# Fitting a Helical Minibinder to a DUF2383 Protein

Let's begin with a phenylalanine. It sits at the end of a helix in our target, a DUF2383 domain-containing protein from Clostridiaceae, and a 92-residue minibinder wraps hydrophobic side chains around it. Everything we will see is computed: the complexes are models, and the binding outcomes are predictions drawn from them.

Here is the target: MDVTKKEETIKQLNSFLKGINMGIDSFEIYLDKTDSSKLKHEFTKIISKFKSQKKIIISYIEKVNGDPNDSLGVSGEIASFFERVKDIFMNNDDEILKSATKAMDMGIKGGSNAITNLKNINANQSMINSLNDMLQEYEIILNNLNLLYKKSVIK

And here is the starting binder: MNMRERYRFLREVEDALRELERRKERARRRGDRDRAKRLEDVRGVLRDMRREIREIIAEGDEDNEEDNEFLDALYLLFRLLVLMAAAVLPDN

Predicted starting complex, target first:
């Protein structure tokens, strides 16, 4: 693998990793804000899945001798911005679910863009297939959150 | 994030500030004081983001790794904030 392709691969994988960390941080907040035991259970499952996928992304970065970027910038000052928004947008379970669906929608679009960029540089196909599997899991999560939202509005 | 991308991000934040001001004024005219307050709170967060972006642009070091990581994360949060404002505080 030439140096430019390796560097771009690491860049796109770290972009994916940053999105997963943002997702974990976001869903930890949704978990904290809801009083619904049903939603706490669902959010806990989502966070567990993101953490498993995070390990896989880190392993791909390490396989190409890259350094995983698990920077404090995502968890530090950015976390303080997250704390400010939680009371603006998450005052009940309907708003929490709407916020969670937008977070998933953004993660799917970002992940799809990263995969497109990796395809454009002819990155490893097995890795691309694994990343696509992760996006399919995100689509399932989004659909389940939408169903939970519809049930809360109807009931 | 290179300098061109940094200025684009700044312009996007400024556009969002103007759009949310218009939405806040419409909510105020409708008597929806809670929506207007929440929209102003969003604008407060965006003004702080704008300040951070301007400070980094003024330093002019587009190769600073910490600044680039921070701006990339802040851009993701900015995009999420705009999406949530549209979904949770719709303009009606």
């Amino acid at each position: 693998m030439d140096v430019t392709k390796k560097e771009e691969t690491i860049k796109q994988l770290n972009s994916f990793l940053k999105g997963i960390n943002m997702g974990i941080d976001s869903f930890e907040i949704y978990l904290d804000k809801t009083d619904s035991s049903k939603l706490k259970h669902e959010f806990t499952k989502i966070i567990s899945k993101f953490k498993s996928q995070k390990k896989i992304i880190i392993s791909y970065i390490e396989k190409v001798n890259g350094d995983p970027n698990d920077s404090l910038g995502v968890s530090g000052e950015i976390a303080s911005f997250f704390e400010r928004v939680k009371d603006i947008f998450m005052n009940n379970d309907d708003e929490i679910l709407k916020s969670a669906t937008k977070a998933m929608d953004m993660g799917i679009k970002g992940g799809s863009n990263a995969i497109t960029n990796l395809k454009n540089i002819n990155a490893n196909q097995s890795m691309i297939n694994s990343l696509n599997d992760m996006l399919q899991e995100y689509e399932i999560i989004l659909n389940n959150l939408n169903l939970l939202y519809k049930k809360s509005v109807i009931k | 994030m290179n300098m061109r991308e940094r200025y684009r991000f700044l312009r996007e934040v400024e556009d969002a500030l103007r759009e949310l001001e218009r939405r806040k004024e419409r909510a105020r005219r409708r008597g929806d004081r809670d929506r207007a307050k929440r929209l102003e709170d969003v604008r407060g967060v965006l003004r702080d983001m704008r300040r951070e972006i301007r400070e980094i642009i003024a330093e002019g070091d587009e190769d600073n790794e910490e600044d680039n990581e921070f701006l990339d994360a802040l851009y993701l949060l900015f995009r999420l904030l705009v999406l949530m404002a549209a979904a949770v505080l719709p303009d009606n």

That phenylalanine is the target's F89. The binder's helix 2 lies along target residues F81, R84 and I88, while its helix 3 runs from target K18 past I78 and M106 to F89. Every swap is made in the binder, and each variant is built on and compared with the baseline, our best design up to that point.

## L80I

We first take L80, a helix 3 leucine resting against the target's A103 and M106, and make it isoleucine.

The variant ranks far worse, so we keep the leucine. I80 now meets target M22 and D25, and the binder's M84 moves from target S99 to Y30 and M90. Isoleucine branches right beside the backbone, and that shape probably fits poorly enough here to shift the helix.

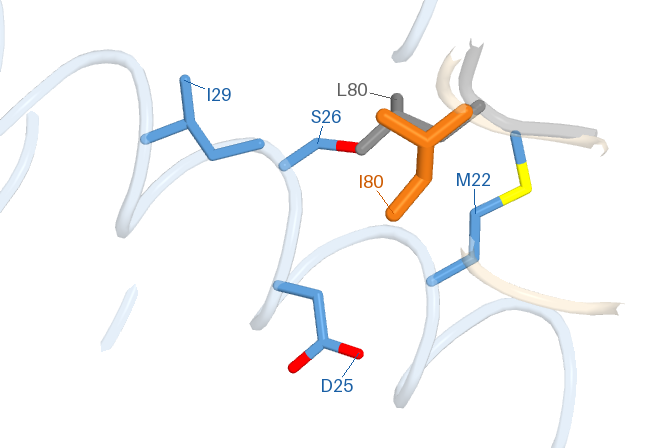
L80I near target M22, D25 and S26, with the old binder laid onto the new pose, the old side chain gray, the new one orange and target residues blue. In every panel, a dashed line is a polar contact in that particular model; the text counts only contacts that most of the models share.

## L83Y

One turn along, the binder's L83 leans on target M106. Suppose we put a tyrosine there.

The ranking is essentially unchanged, and the baseline stays. Y83 touches the same methionine and finds no new partner, which suggests room for a ring but little to gain from one.

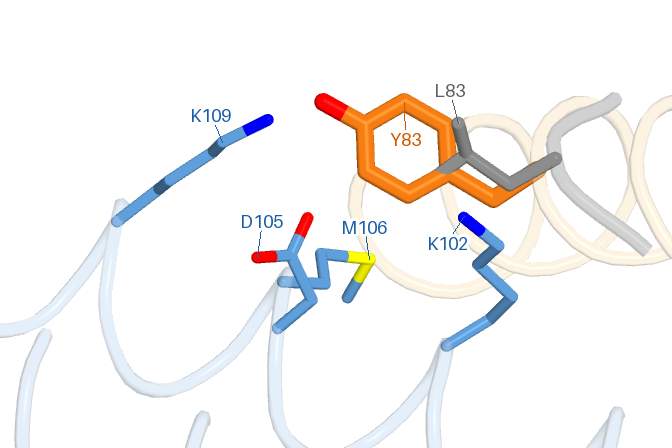
L83Y with target K102, D105, M106 and K109.

## V42I, L77F and L80F

Now we enlarge several hydrophobic side chains together. V42, on helix 2, touches target I88 and F89. On helix 3, L77 meets target F81 and F82, and L80 meets A103 and M106.

This variant ranks about level with the baseline and is set aside. I42 keeps the valine's partners, F77 adds target I78 and V85, and F80 adds F82, while the binder's L89 loses target F89. More contact need not mean better predicted binding, though gains and losses could be cancelling.

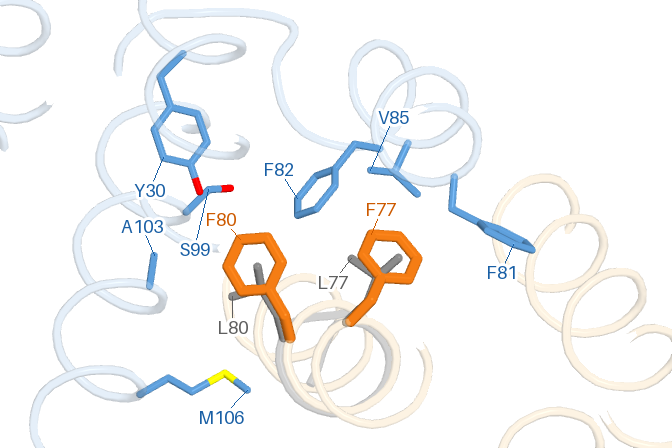
L80F and L77F among target F81, F82, V85, A103 and M106.

## V42Q and E69Q

Next come two glutamines. One replaces V42, against target I88 and F89. The other replaces the helix 3 residue E69, which hydrogen-bonds to the target's N69.

The result is a much poorer predicted binder, and we discard it. Q42 only grazes I88, Q69 has no steady partner, and the binder's R38 loses its hydrogen bond to the I88 backbone. A polar amide plausibly suits that greasy patch badly, but either swap could be responsible.

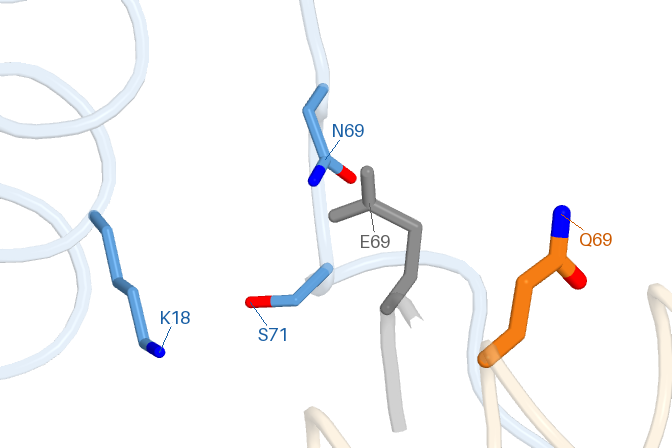
E69Q beside target K18, N69 and S71.

## R38N

Look at R38 on helix 2. It lies against target I88, hydrogen-bonds to that residue's backbone and forms a salt bridge with E95. We swap it for asparagine.

The design ranks far worse, so arginine remains. N38 barely reaches I88, and both polar links are gone. The likely explanation is that asparagine has neither the length nor the positive charge for this job.

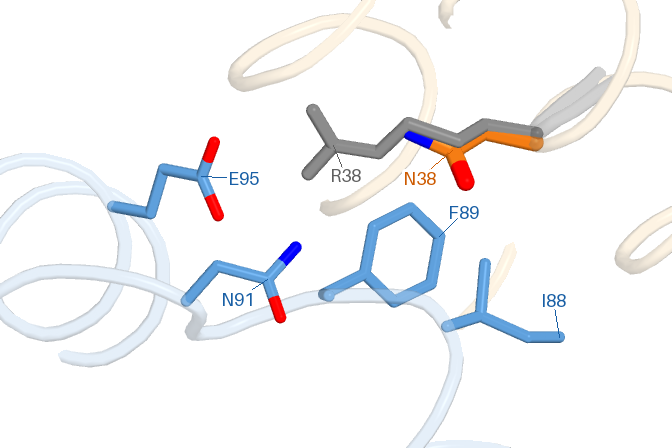
R38N with target I88, F89, N91 and E95.

## D72F, L81P and L83Y

These swaps all fall in helix 3. D72 brushes target K18, L81 sits against V85 and F89, and L83 touches M106.

Together they give a far poorer predicted binder, which we drop. F72 finds no lasting contact, P81 keeps only V85, and Y83 stays on M106. L83Y was neutral alone, so suspicion falls on the others, especially proline, which lacks the backbone NH that a helix uses for hydrogen bonding.

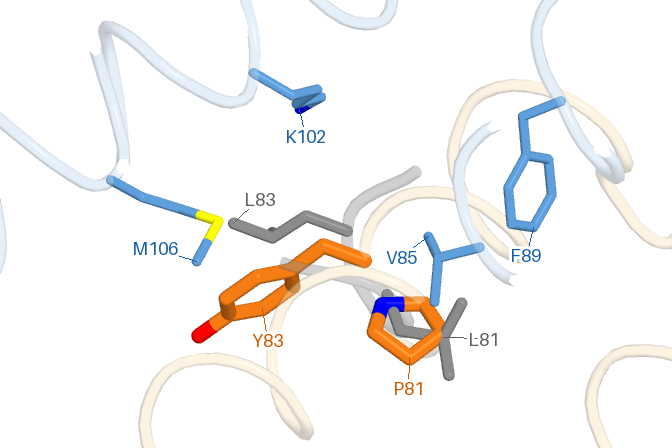
L81P and L83Y with target V85, F89, K102 and M106.

## G44A and A73S

Here the changes are small. G44, in helix 2, is barely in contact with target R84, and A73, in helix 3, rests on target I78.

The variant ranks better, and both swaps enter the baseline. S73 keeps I78 and adds a hydrogen bond to target K18, while A44 still only skims R84. The hydroxyl may be what helps, or alanine may steady the helix better than glycine; we cannot separate the two.

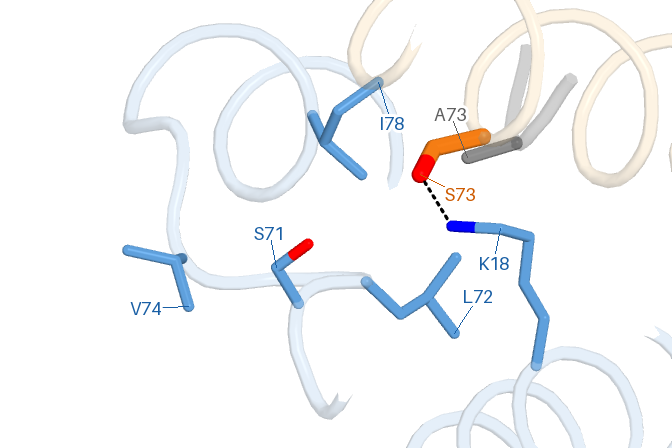
A73S with target K18, S71, L72, V74 and I78.

## E69N

In this new baseline, the binder's E69 makes only glancing contact with target K18, N69 and S71. We try asparagine.

We get a better predicted binder, and it becomes the baseline. The binder's N69 hydrogen-bonds to target K18, target N69 and the S71 backbone. Nearby, the binder's S73 now touches target L72 and bonds to its backbone. A short amide can both donate and accept hydrogen bonds, and it seems to have just the reach for this loop.

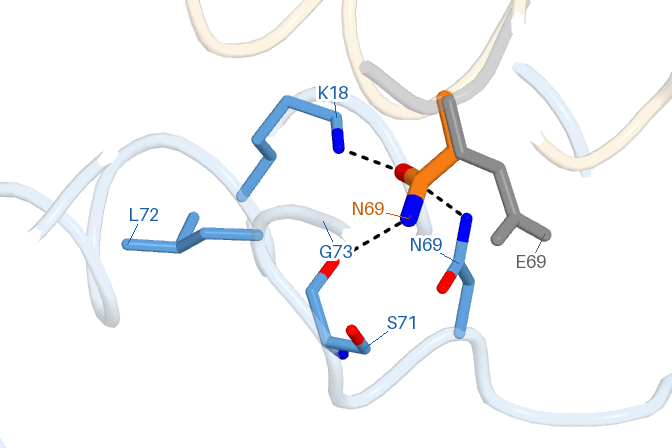
E69N with target K18, N69, S71, L72 and G73.

## N69R

Staying at that position, we exchange the asparagine, with its bonds to target K18, N69 and S71, for arginine.

This ranks worse, and asparagine keeps its place. R69 merely lies against the target's N69, and the binder's S73 loses its bond to K18. Arginine is probably too long, and its positive charge may be unwelcome beside a lysine.

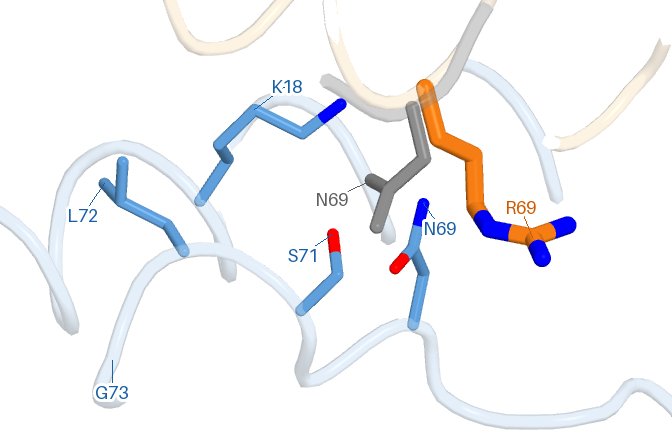
N69R with target K18, N69, S71, L72 and G73.

## V45A, L76I and L89N

Now we spread out. The binder's V45, in helix 2, contacts target F81 and R84. L76, in helix 3, contacts K18, M22 and M106. L89, in the tail after that helix, touches the target's F89.

The combination ranks much worse and goes no further. A45 scarcely reaches its partners, I76 loses M106, and N89 has no steady contact. The binder's N69 also gives up its bonds to K18 and S71. Thinner hydrophobic packing is a reasonable explanation, though we cannot blame any one swap.

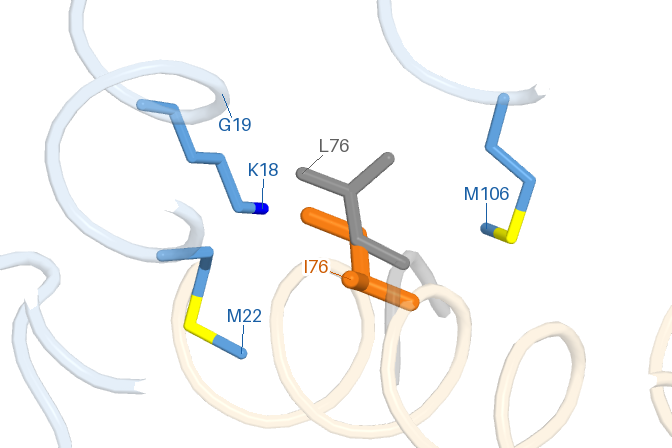
L76I with target K18, G19, M22 and M106.

## N69Q, A87E and V88I

This variant alters both ends of helix 3. The binder's N69 bonds to target K18, N69 and S71. A87 touches target K102 and makes a backbone hydrogen bond to K98, and V88 sits on F89 and E95.

It is a poorer predicted binder, so the baseline holds. E87 forms salt bridges with both K98 and K102, and I88 adds contact with K98, but Q69 loses the asparagine's hydrogen bonds. Perhaps glutamine's extra carbon costs more than the salt bridges return, since exposed charge pairs often contribute little.

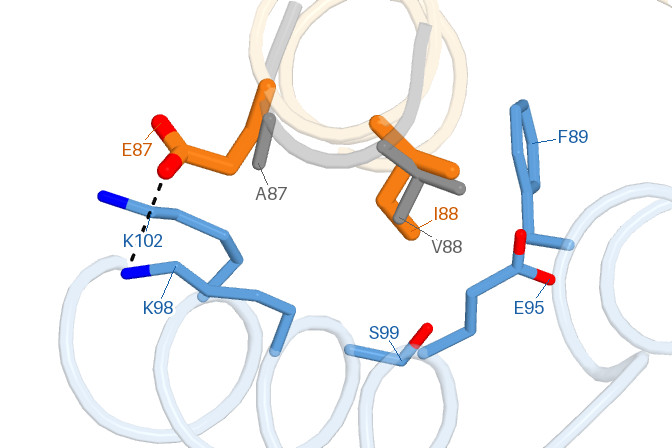
V88I and A87E with target F89, E95, K98, S99 and K102.

## L80Y, L81I and M84L

Let's return to the middle of helix 3. L80 lies against target A103 and M106, L81 against V85 and F89, and M84 against F89 and S99.

This one ranks better, and we carry all three swaps forward. Y80 keeps the leucine's partners, adds K102, and hydrogen-bonds to target Y30 and the S99 backbone. I81 retains V85 and F89, while L84 keeps its partners and adds K102. Tyrosine offers a ring for packing and a hydroxyl for the polar groups beyond. That is an attractive explanation, but its companions may share the credit.

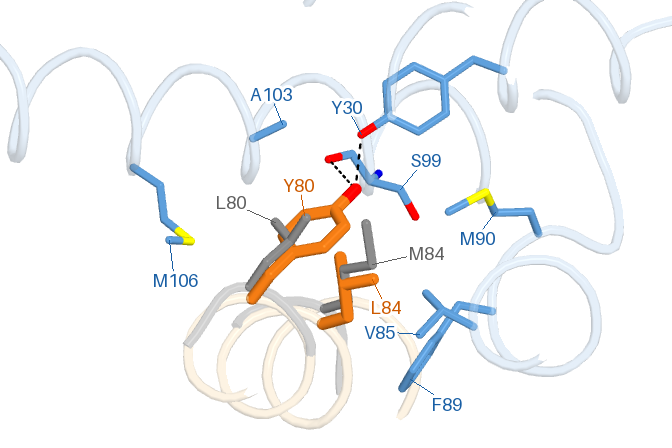
L80Y and M84L among target Y30, V85, F89, S99, A103 and M106.

## Y80F and L89A

What if we remove that hydroxyl, which links the binder's Y80 to target Y30 and S99? We also trim the binder's L89, on target F89, to alanine.

Now the design is a far poorer predicted binder, and we keep neither swap. F80 still touches K102, A103 and M106 but cannot make the hydrogen bonds. Both A89 and the binder's I81 lose target F89. This fits a role for the hydroxyl, although uncovering F89 could matter as much.

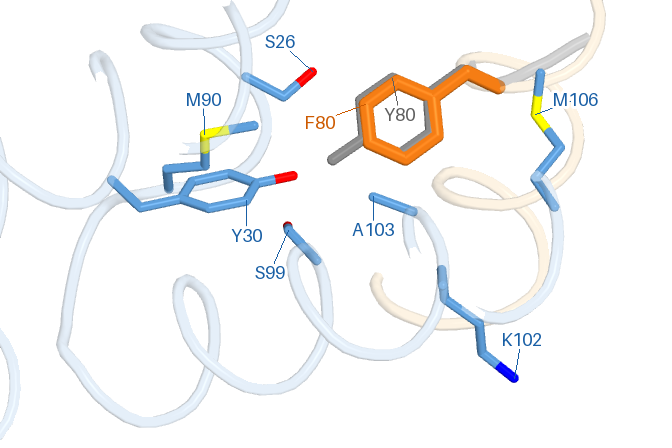
Y80F with target Y30, S99, K102, A103 and M106.

## R38V

Back on helix 2, R38 still bonds to the backbone of target I88 and pairs with E95. This time it becomes valine.

The variant ranks far worse, and again we retain arginine. V38 turns up against target F81 and R84, and distant hydrogen bonds to K18 and L72 disappear, suggesting that the binder has shifted. Having seen asparagine here too, we can infer that arginine's reach and charge help hold the pose.

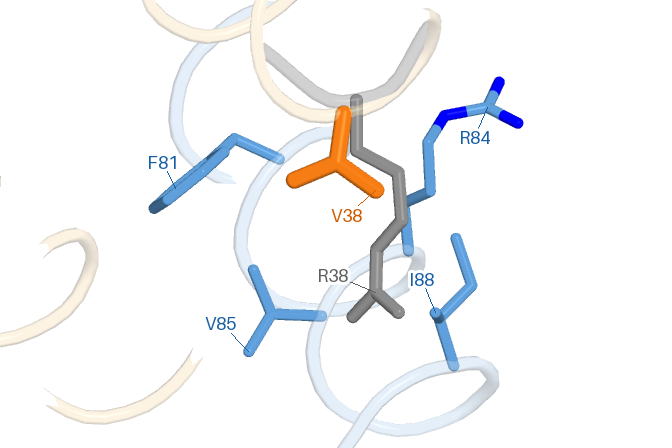
R38V near target F81, R84, V85 and I88, with the old binder laid onto the new pose.

## L74I

The binder's L74, in helix 3, nestles against target I78 and F81. We substitute its isomer, isoleucine.

The ranking hardly moves, so the baseline stands. I74 has the same partners, and the binder's L76 regains contact with target M106. Unlike position 80, this spot apparently accepts either shape.

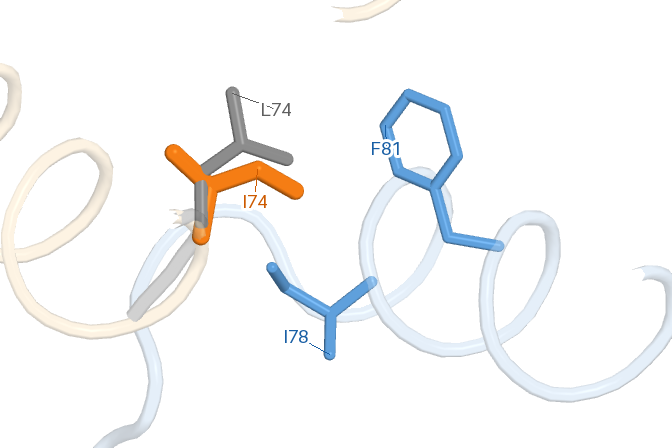
L74I against target I78 and F81.

## Y80H and I81M

We put histidine in place of Y80, which bonds to target Y30 and S99 and touches K102, A103 and M106. Alongside it, methionine replaces I81, which contacts V85 and F89.

The pair makes a much poorer predicted binder and is left behind. H80 keeps only M106, and M81 only V85. Histidine is probably too short to span tyrosine's site, but the lost F89 contact may also contribute.

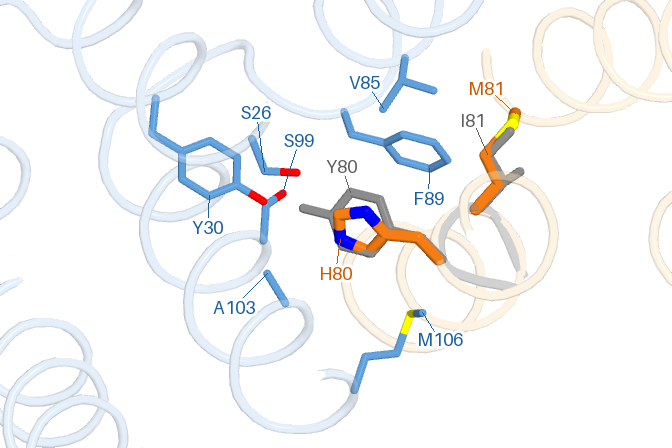
Y80H and I81M with target Y30, V85, F89, S99 and M106.

## What this target wants from a binder

Our best design combines G44A, E69N, A73S, L80Y, L81I and M84L. It ranks far better than the start, and its interface is modelled with confidence.

Here is its sequence: MNMRERYRFLREVEDALRELERRKERARRRGDRDRAKRLEDVRAVLRDMRREIREIIAEGDEDNEEDNNFLDSLYLLFRYIVLLAAAVLPDN

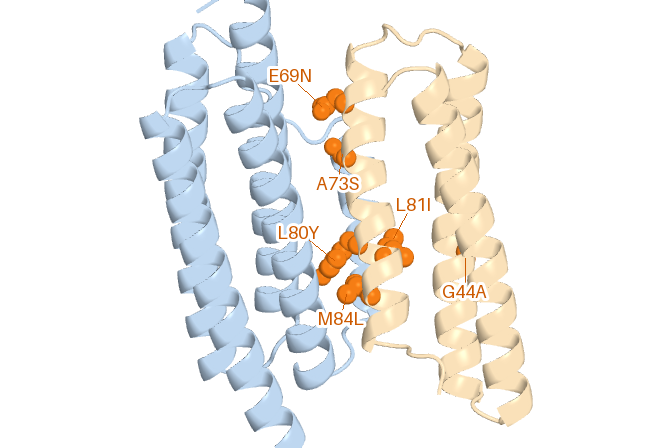
The whole final complex, with the target pale blue, the binder pale orange and side chains that differ from the start as orange spheres.

The predictions favor a hydrophobic core. Binder positions 42, 81, 84, 85, 88 and 89 surround target F89, and positions 45, 49, 74 and 77 cover target F81. Medium-sized nonpolar side chains suit most of these places, and extra bulk at 42, 77 or 83 brings no evident gain.

Around that core, the models favor polar groups with the right reach. Arginine at 38 meets target E95 and the I88 backbone, while asparagine at 69 and serine at 73 engage K18 and the neighboring loop. Tyrosine at 80 packs against A103 and M106 and bonds to Y30 and S99. The evidence is cleanest at 38 and 69, where single swaps test the idea.

So, on these predictions, avoid shortening residue 38, lengthening residue 69 or putting isoleucine at 80. With less certainty, since those swaps come in groups, avoid proline within helix 3, losing the hydroxyl at 80, and small or polar replacements that leave the target's F89 uncovered.